Shaping a nanobody against the CMT3 BAH domain

The target is the BAH domain of CMT3, a DNA (cytosine-5)-methyltransferase from Arabidopsis thaliana. The site spans helices, strands and loops, and mixes hydrophobic side chains with charged ones.

Target sequence: QIYELNDDAYVQSGEGKDPFICKIIEMFEGANGKLYFTARWFYRPSDTVMKEFEILIKKKRVFFSEIQDTNELGLLEKKLNILMIPLNENTKETIPATENCDFFCDMNYFLPYDTFEAIQ

Starting nanobody sequence: ELQLVESGGGLVQAGGSLTVSCAASGRTFSIILMGWSRQAPGKERELVAGIAVGGFAVYADSVKGRFTISRDNAKNTLYLQMNSLKPEDTAMYYCAAVTVTGKSRHSMDYYAYWGQGTQVTVSG

The two are predicted to dock like this:
Amino acid sequence: QIYELNDDAYVQSGEGKDPFICKIIEMFEGANGKLYFTARWFYRPSDTVMKEFEILIKKKRVFFSEIQDTNELGLLEKKLNILMIPLNENTKETIPATENCDFFCDMNYFLPYDTFEAIQ
Amino acid sequence: ELQLVESGGGLVQAGGSLTVSCAASGRTFSIILMGWSRQAPGKERELVAGIAVGGFAVYADSVKGRFTISRDNAKNTLYLQMNSLKPEDTAMYYCAAVTVTGKSRHSMDYYAYWGQGTQVTVSG
Repeated sequence: QIYELNDDAYVQSGEGKDPFICKIIEMFEGANGKLYFTARWFYRPSDTVMKEFEILIKKKRVFFSEIQDTNELGLLEKKLNILMIPLNENTKETIPATENCDFFCDMNYFLPYDTFEAIQ
Repeated sequence: ELQLVESGGGLVQAGGSLTVSCAASGRTFSIILMGWSRQAPGKERELVAGIAVGGFAVYADSVKGRFTISRDNAKNTLYLQMNSLKPEDTAMYYCAAVTVTGKSRHSMDYYAYWGQGTQVTVSG
């Protein structure tokens, strides 16, 4: 697959584990000639403080973080379609059509504080 | 050791309202999530609602629009306001508190504490 800036993607996490979920915010060639990307991570409910109550959270919901890492490009597995839903009076609890996205995201998750805020 | 004590249960007629509460005391752990579960006679325990620090709340479909979870972080007290009660809501209601025991960029370890419950009985 060909990856582009702002694509959403799975990133290899290890054998037998669910892949990580990211938005690609940068792609570059390092001084060593290797290709890299900067991931900004999405978190599944099970990877957040909501794990104990995850069954109450709608399927396909993920949370966007400010956490970023540089990764080798070869770790990208597959493009994703993540529907970003800025919450306001019009978008409250509207469930996106699940057939048309891999995940949806309406909240930022702030890992250091364990807090959630609606995306803008 | 963190201790959770539920109160406010009782008998209420269908269509009525009741607030149950949960006081957390003991060790000064950071409580990052609180919530409620319930267990009716002959049924499995089910999660009802949860609320994270900062107010993000989630609810079981069976109680959405009727129940409201809230917390008073200064008092370490959790509330569940139950409106439009139905006989099906009859259950022992248990409080939960979640503390973090380990955290990384891609995972979180936690411990959950549960109280001993308060009985809510909805008649009529």

Every complex described here is a model, and every binding outcome is predicted rather than measured. Residues are numbered sequentially along each chain, not by an antibody scheme. Each candidate is made from, and compared with, the best design so far, called the parent.

What happens with S107G and M108V in the binder's CDR3? The pair is predicted to be harmless but no improvement, so the parent stays. Valine lies against target T48 and V49, as methionine does, and its backbone adds a hydrogen bond to that of target D47. Binder position 107 only grazes the surface either way.

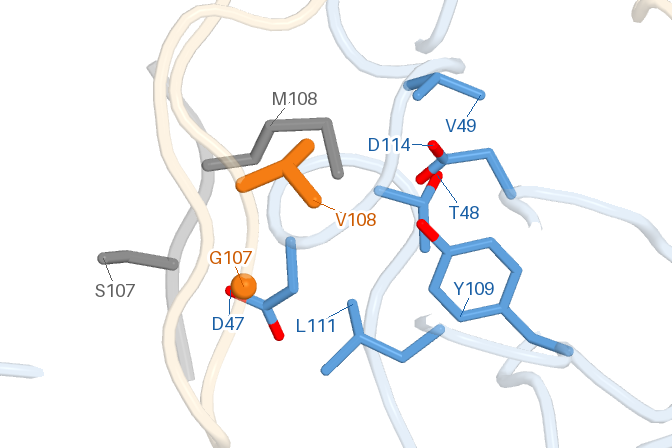
M108V and S107G near target D47, T48 and V49, with old side chains in gray, new ones in orange and target residues in blue. These views use one predicted model apiece and draw its polar contacts as dashes; the discussion ignores those that don't recur across predictions.

How do G35F in CDR1 and F56W in CDR2 fare? Predicted binding is weaker. Binder F35 settles against target F53, but tryptophan at 56 gives up target R61, and nearby binder V58 leaves target L56 and I57. The added bulk may disturb the fit around this hydrophobic patch.

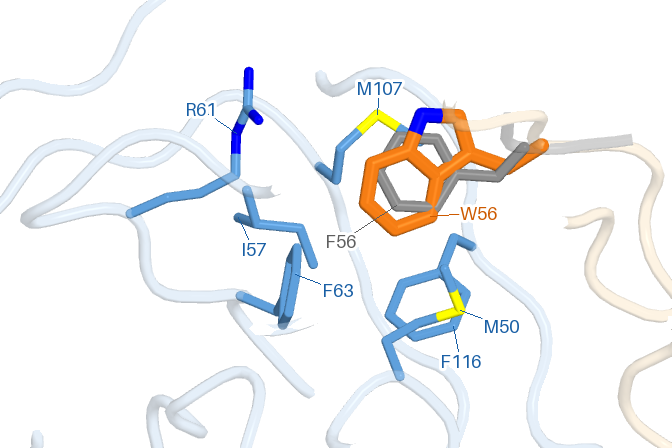
F56W among target M50, R61, F63, M107 and F116.

What about I32H in CDR1 with G50F and Y59F in CDR2? This candidate underperforms in silico. Histidine adds hydrogen bonds to target D114 and the Y113 backbone, and binder F50 reaches target M50, F53, L56 and I57, while position 59 stays peripheral. However, binder V58, A96 and V98 lose target M50, F53 and E52, respectively, which may outweigh the gains.

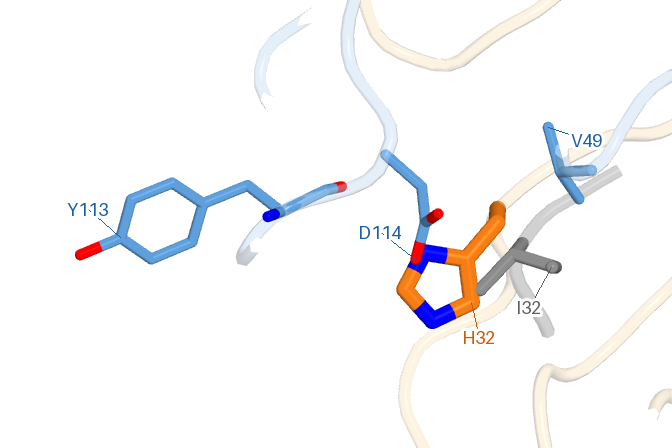
I32H beside target V49, Y113 and D114.

What follows from A52W in CDR2 and A112N in CDR3? The calculation strongly disfavors them. In the parent, these alanines rest against target F116 and E52, respectively. The candidate cannot be placed reliably on the target, so its contacts are unknown. Tryptophan may be too large here, though neither change is tested alone.

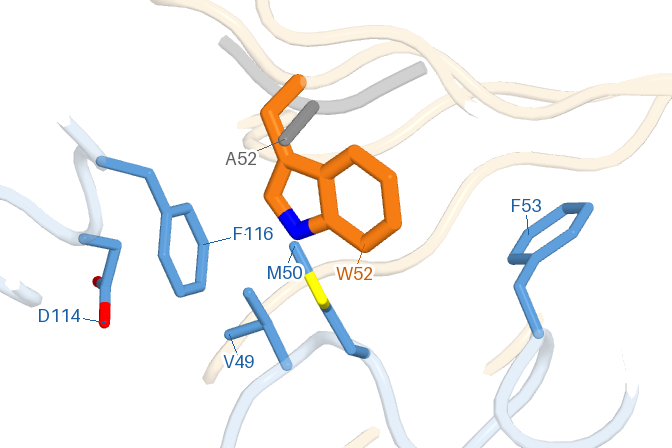
A52W near target V49, M50, F53 and F116.

How does CDR3 respond to R105V, Y110N and A112H? Predicted binding is about the same, and the parent is kept. Valine gives up the salt bridge to target D69 but retains the backbone hydrogen bond to target Y43. A hydrogen bond to target E52 disappears at binder position 110 and appears at 112, perhaps in compensation.

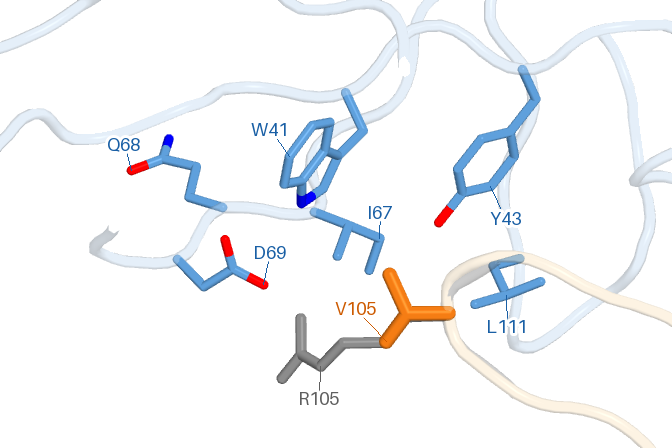
R105V near target Y43, I67 and D69.

What do F56Y in CDR2 and S104T in CDR3 do? They are predicted to be slightly helpful, and this candidate becomes the parent. Tyrosine stays against target M50, F63, M107 and F116 but loses R61, while threonine, like serine, only brushes target L111. These contacts do not explain the small gain.

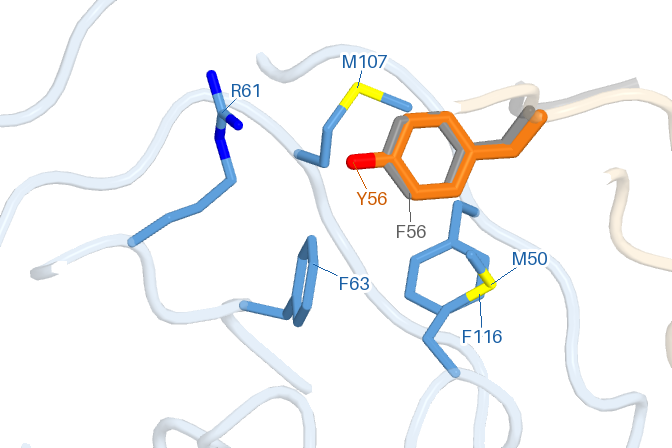
F56Y among target M50, R61, F63, M107 and F116.

How do I32Y in CDR1 and V58M in CDR2 compare with the new parent? Predicted binding is much weaker. Isoleucine at 32 touches target V49, whereas tyrosine finds no lasting partner. Methionine adds target F53 and I57, but binder A52 and Y56 both lose target F116, and Y56 also loses target F63. Disruption of that aromatic patch is a plausible cause.

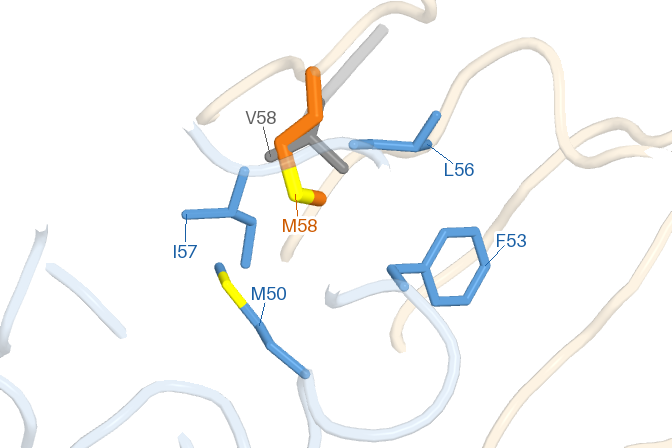
V58M beside target M50, F53, L56 and I57.

What is the effect of A52M with Y110N? The pair is expected to reduce affinity. Methionine keeps target F116 and adds V49 and M50, while binder Y56 loses target M50, which suggests crowding in CDR2. In CDR3, asparagine hydrogen-bonds to the backbone of target V49 in place of tyrosine's bond to target E52.

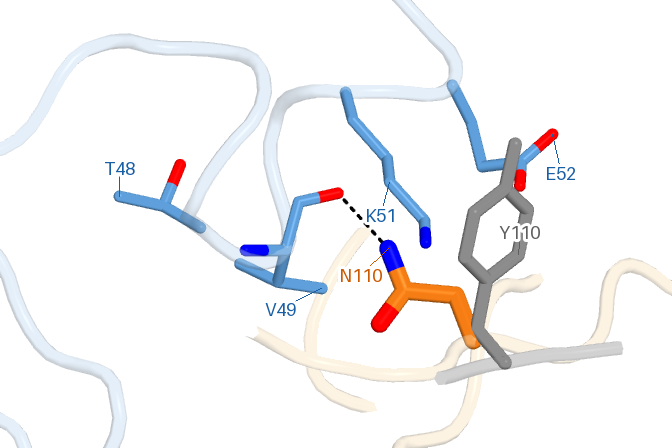
Y110N near target T48, V49, K51 and E52.

What about the adjacent CDR2 changes V53H and G54Q? They are disfavored by the calculation. Glutamine leans on target T115, which glycine hardly reaches, but histidine loses valine's contact with target D114. Farther away, binder Y110 shifts from target E52 toward T48 and V49. Either loss could contribute.

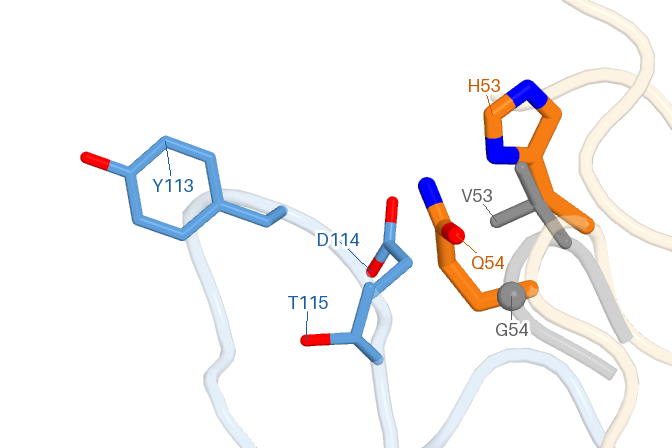
V53H and G54Q near target Y113, D114 and T115.

How do H106V and M108Y in CDR3 perform? They underperform in silico. Tyrosine spreads over more of the surface than methionine and hydrogen-bonds to target Y109 and D114. Yet valine keeps only F20 of the target's F20 and W41 pair, and binder Y110 loses its hydrogen bond to target E52. A well-connected new residue need not improve the whole interface.

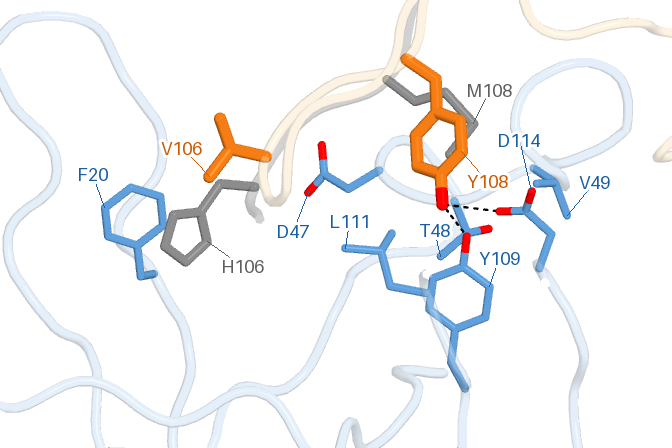
M108Y and H106V with target F20, D47, Y109 and D114.

What comes of Y59V in CDR2 and K103Y in CDR3? Together they are predicted to be harmful. Tyrosine at 103 hydrogen-bonds to target D114, but lysine's salt bridge to that residue is gone, as is its hydrogen bond to the target L111 backbone. Binder position 59 remains marginal, so losing the lysine seems the likelier cause.

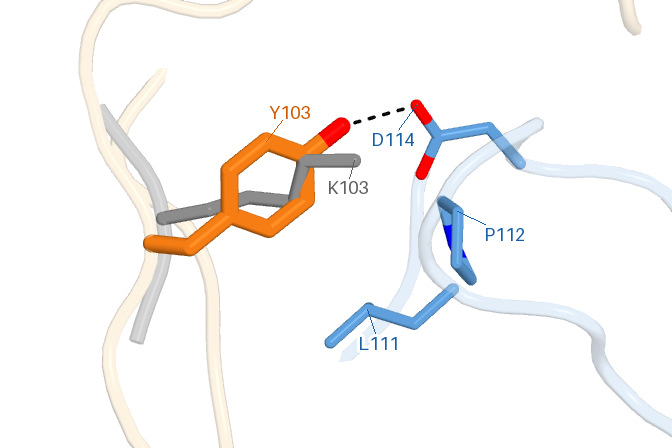
K103Y beside target L111, P112 and D114.

What happens with I32R and the reversion Y56F? Predicted binding is stronger, and both are carried forward. At binder position 32, contact with target V49 gives way to packing against Y113 and a salt bridge with D114, while phenylalanine regains target R61. A positive charge plausibly suits the acidic D114, although the changes are not separated.

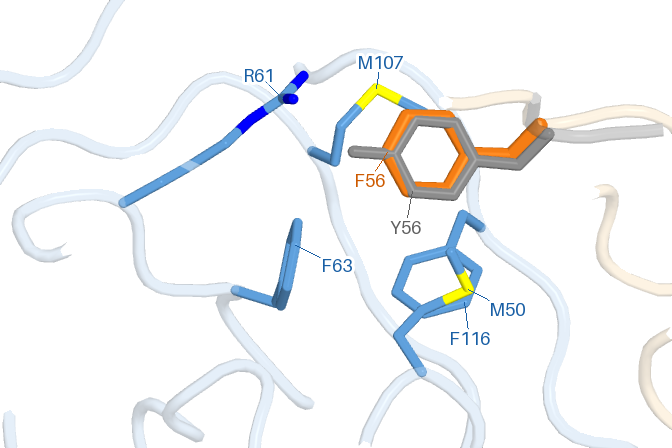
Y56F among target M50, R61, F63, M107 and F116.

How does this parent take R32T, K103R and M108V? The combination is expected to reduce affinity. Threonine touches target V49 and D114 but forms no salt bridge. Arginine at 103 preserves lysine's bonds and adds one to target Y109, while valine keeps target T48 and loses D47. No single change can be assigned the drop.

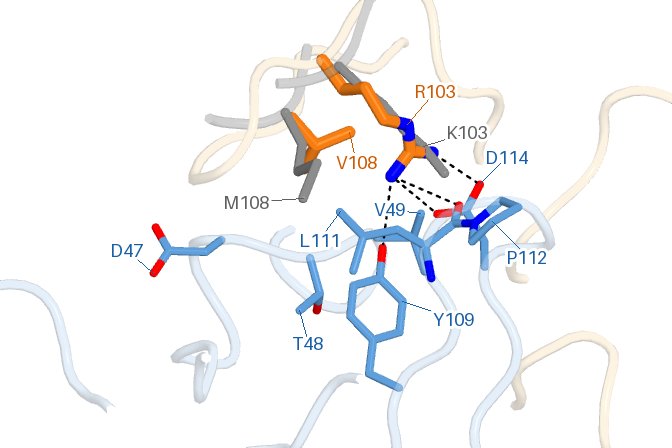
K103R and M108V near target D47, T48, Y109, L111 and D114.

What if M108V comes with G54N and Y110T instead? This candidate outperforms the parent in silico and replaces it. Where glycine has no stable contact, asparagine meets target T115 and hydrogen-bonds to the F116 backbone. Valine keeps target D47 and T48, and its backbone bonds to target K51. Binder Y110 only skims target T48 in the outgoing parent, whereas threonine engages target V49, K51 and E52, hydrogen-bonding to E52. The gain may be shared among these polar contacts.

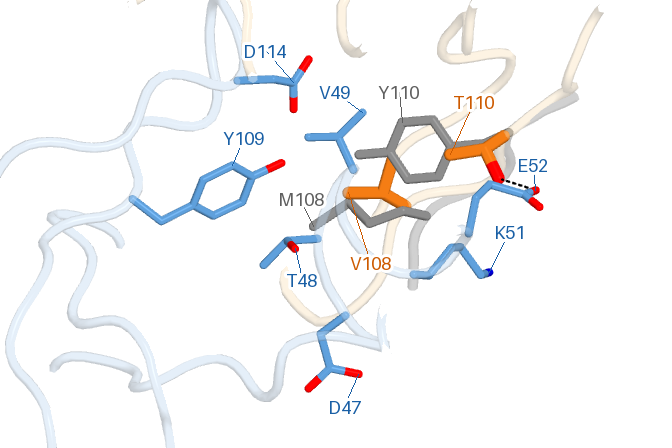
M108V and Y110T near target D47, T48, V49, K51 and E52.

What do N54D in CDR2 and H106P in CDR3 bring? Predicted binding is weaker. Aspartate preserves asparagine's contacts, but proline trades target W41 for Y43, and neighboring binder R105 loses its backbone hydrogen bond to target Y43. Proline restricts backbone geometry, so it may distort this stretch of the loop.

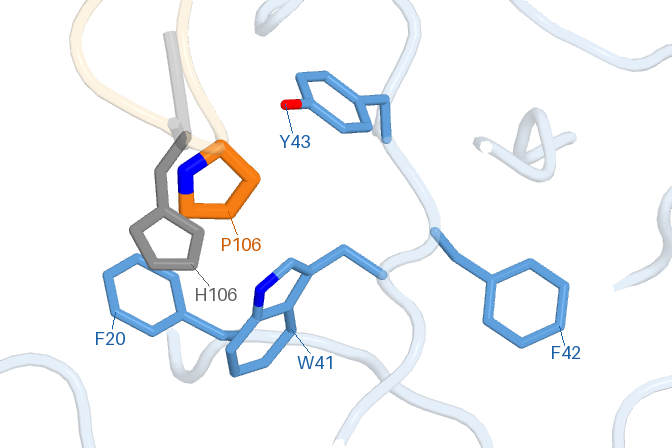
H106P beside target F20, W41, F42 and Y43.

How do R32A, F56L and S107G fare? The calculation is about neutral, and the parent stays. Alanine touches target V49 and D114 without the salt bridge, leucine keeps target M50, M107 and F116 but loses R61 and F63, and glycine stays peripheral. New contacts elsewhere, including a hydrogen bond from binder K103 to the target P112 backbone, may compensate. Neither binder R32 nor a ring at 56 appears indispensable.

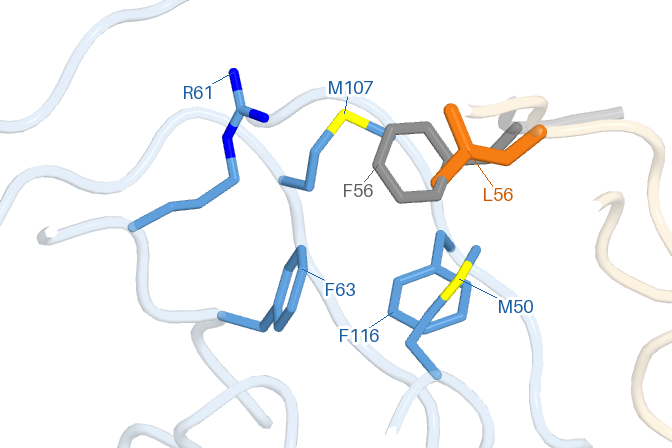
F56L among target M50, R61, F63, M107 and F116.

The best design overall carries I32R, G54N, S104T, M108V and Y110T. Its predicted binding is much stronger than that of the starting nanobody, and its interface is modeled with confidence.

Final sequence: ELQLVESGGGLVQAGGSLTVSCAASGRTFSIRLMGWSRQAPGKERELVAGIAVNGFAVYADSVKGRFTISRDNAKNTLYLQMNSLKPEDTAMYYCAAVTVTGKTRHSVDTYAYWGQGTQVTVSG

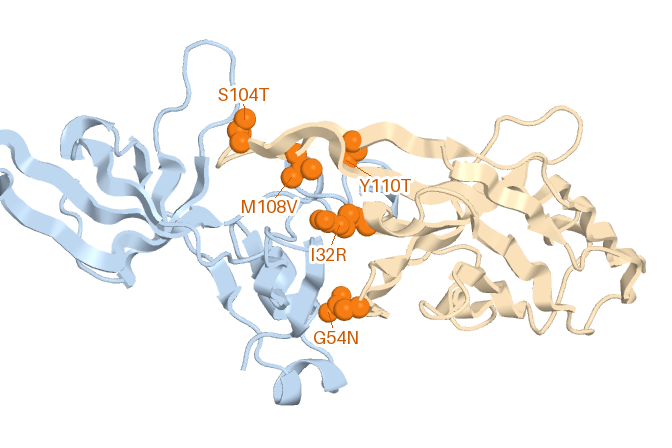
The final complex, with the target in pale blue, the binder in pale orange and side chains that differ from the start as orange spheres.

The predictions favor a hydrophobic center with side chains of restrained size. Binder L33, L47, V58 and A96 cover the patch formed by target M50, F53, I55, L56 and I57, while binder A52 and F56 meet target F116. Position 52 does best as alanine, and position 56 accommodates phenylalanine, tyrosine or leucine.

Around that center, they favor matched polar groups. Binder K103 and R32 offer positive charge to target D114, though R32 can be replaced in some combinations. Binder N54 bonds to the target F116 backbone, and compact V108 and T110 fit the target stretch from D47 to E52. Binder H106 spans target F20 and W41, and at position 105 the backbone bond to target Y43 may matter more than the charge.

The calculations disfavor candidates with added bulk at binder positions 35, 50, 52, 53 or 58, tryptophan at 56, tyrosine at 32, 103 or 108, or valine or proline at 106. Because every candidate combines changes, these preferences are inferences. Together they favor adding polar contacts at the edge while leaving the central packing undisturbed.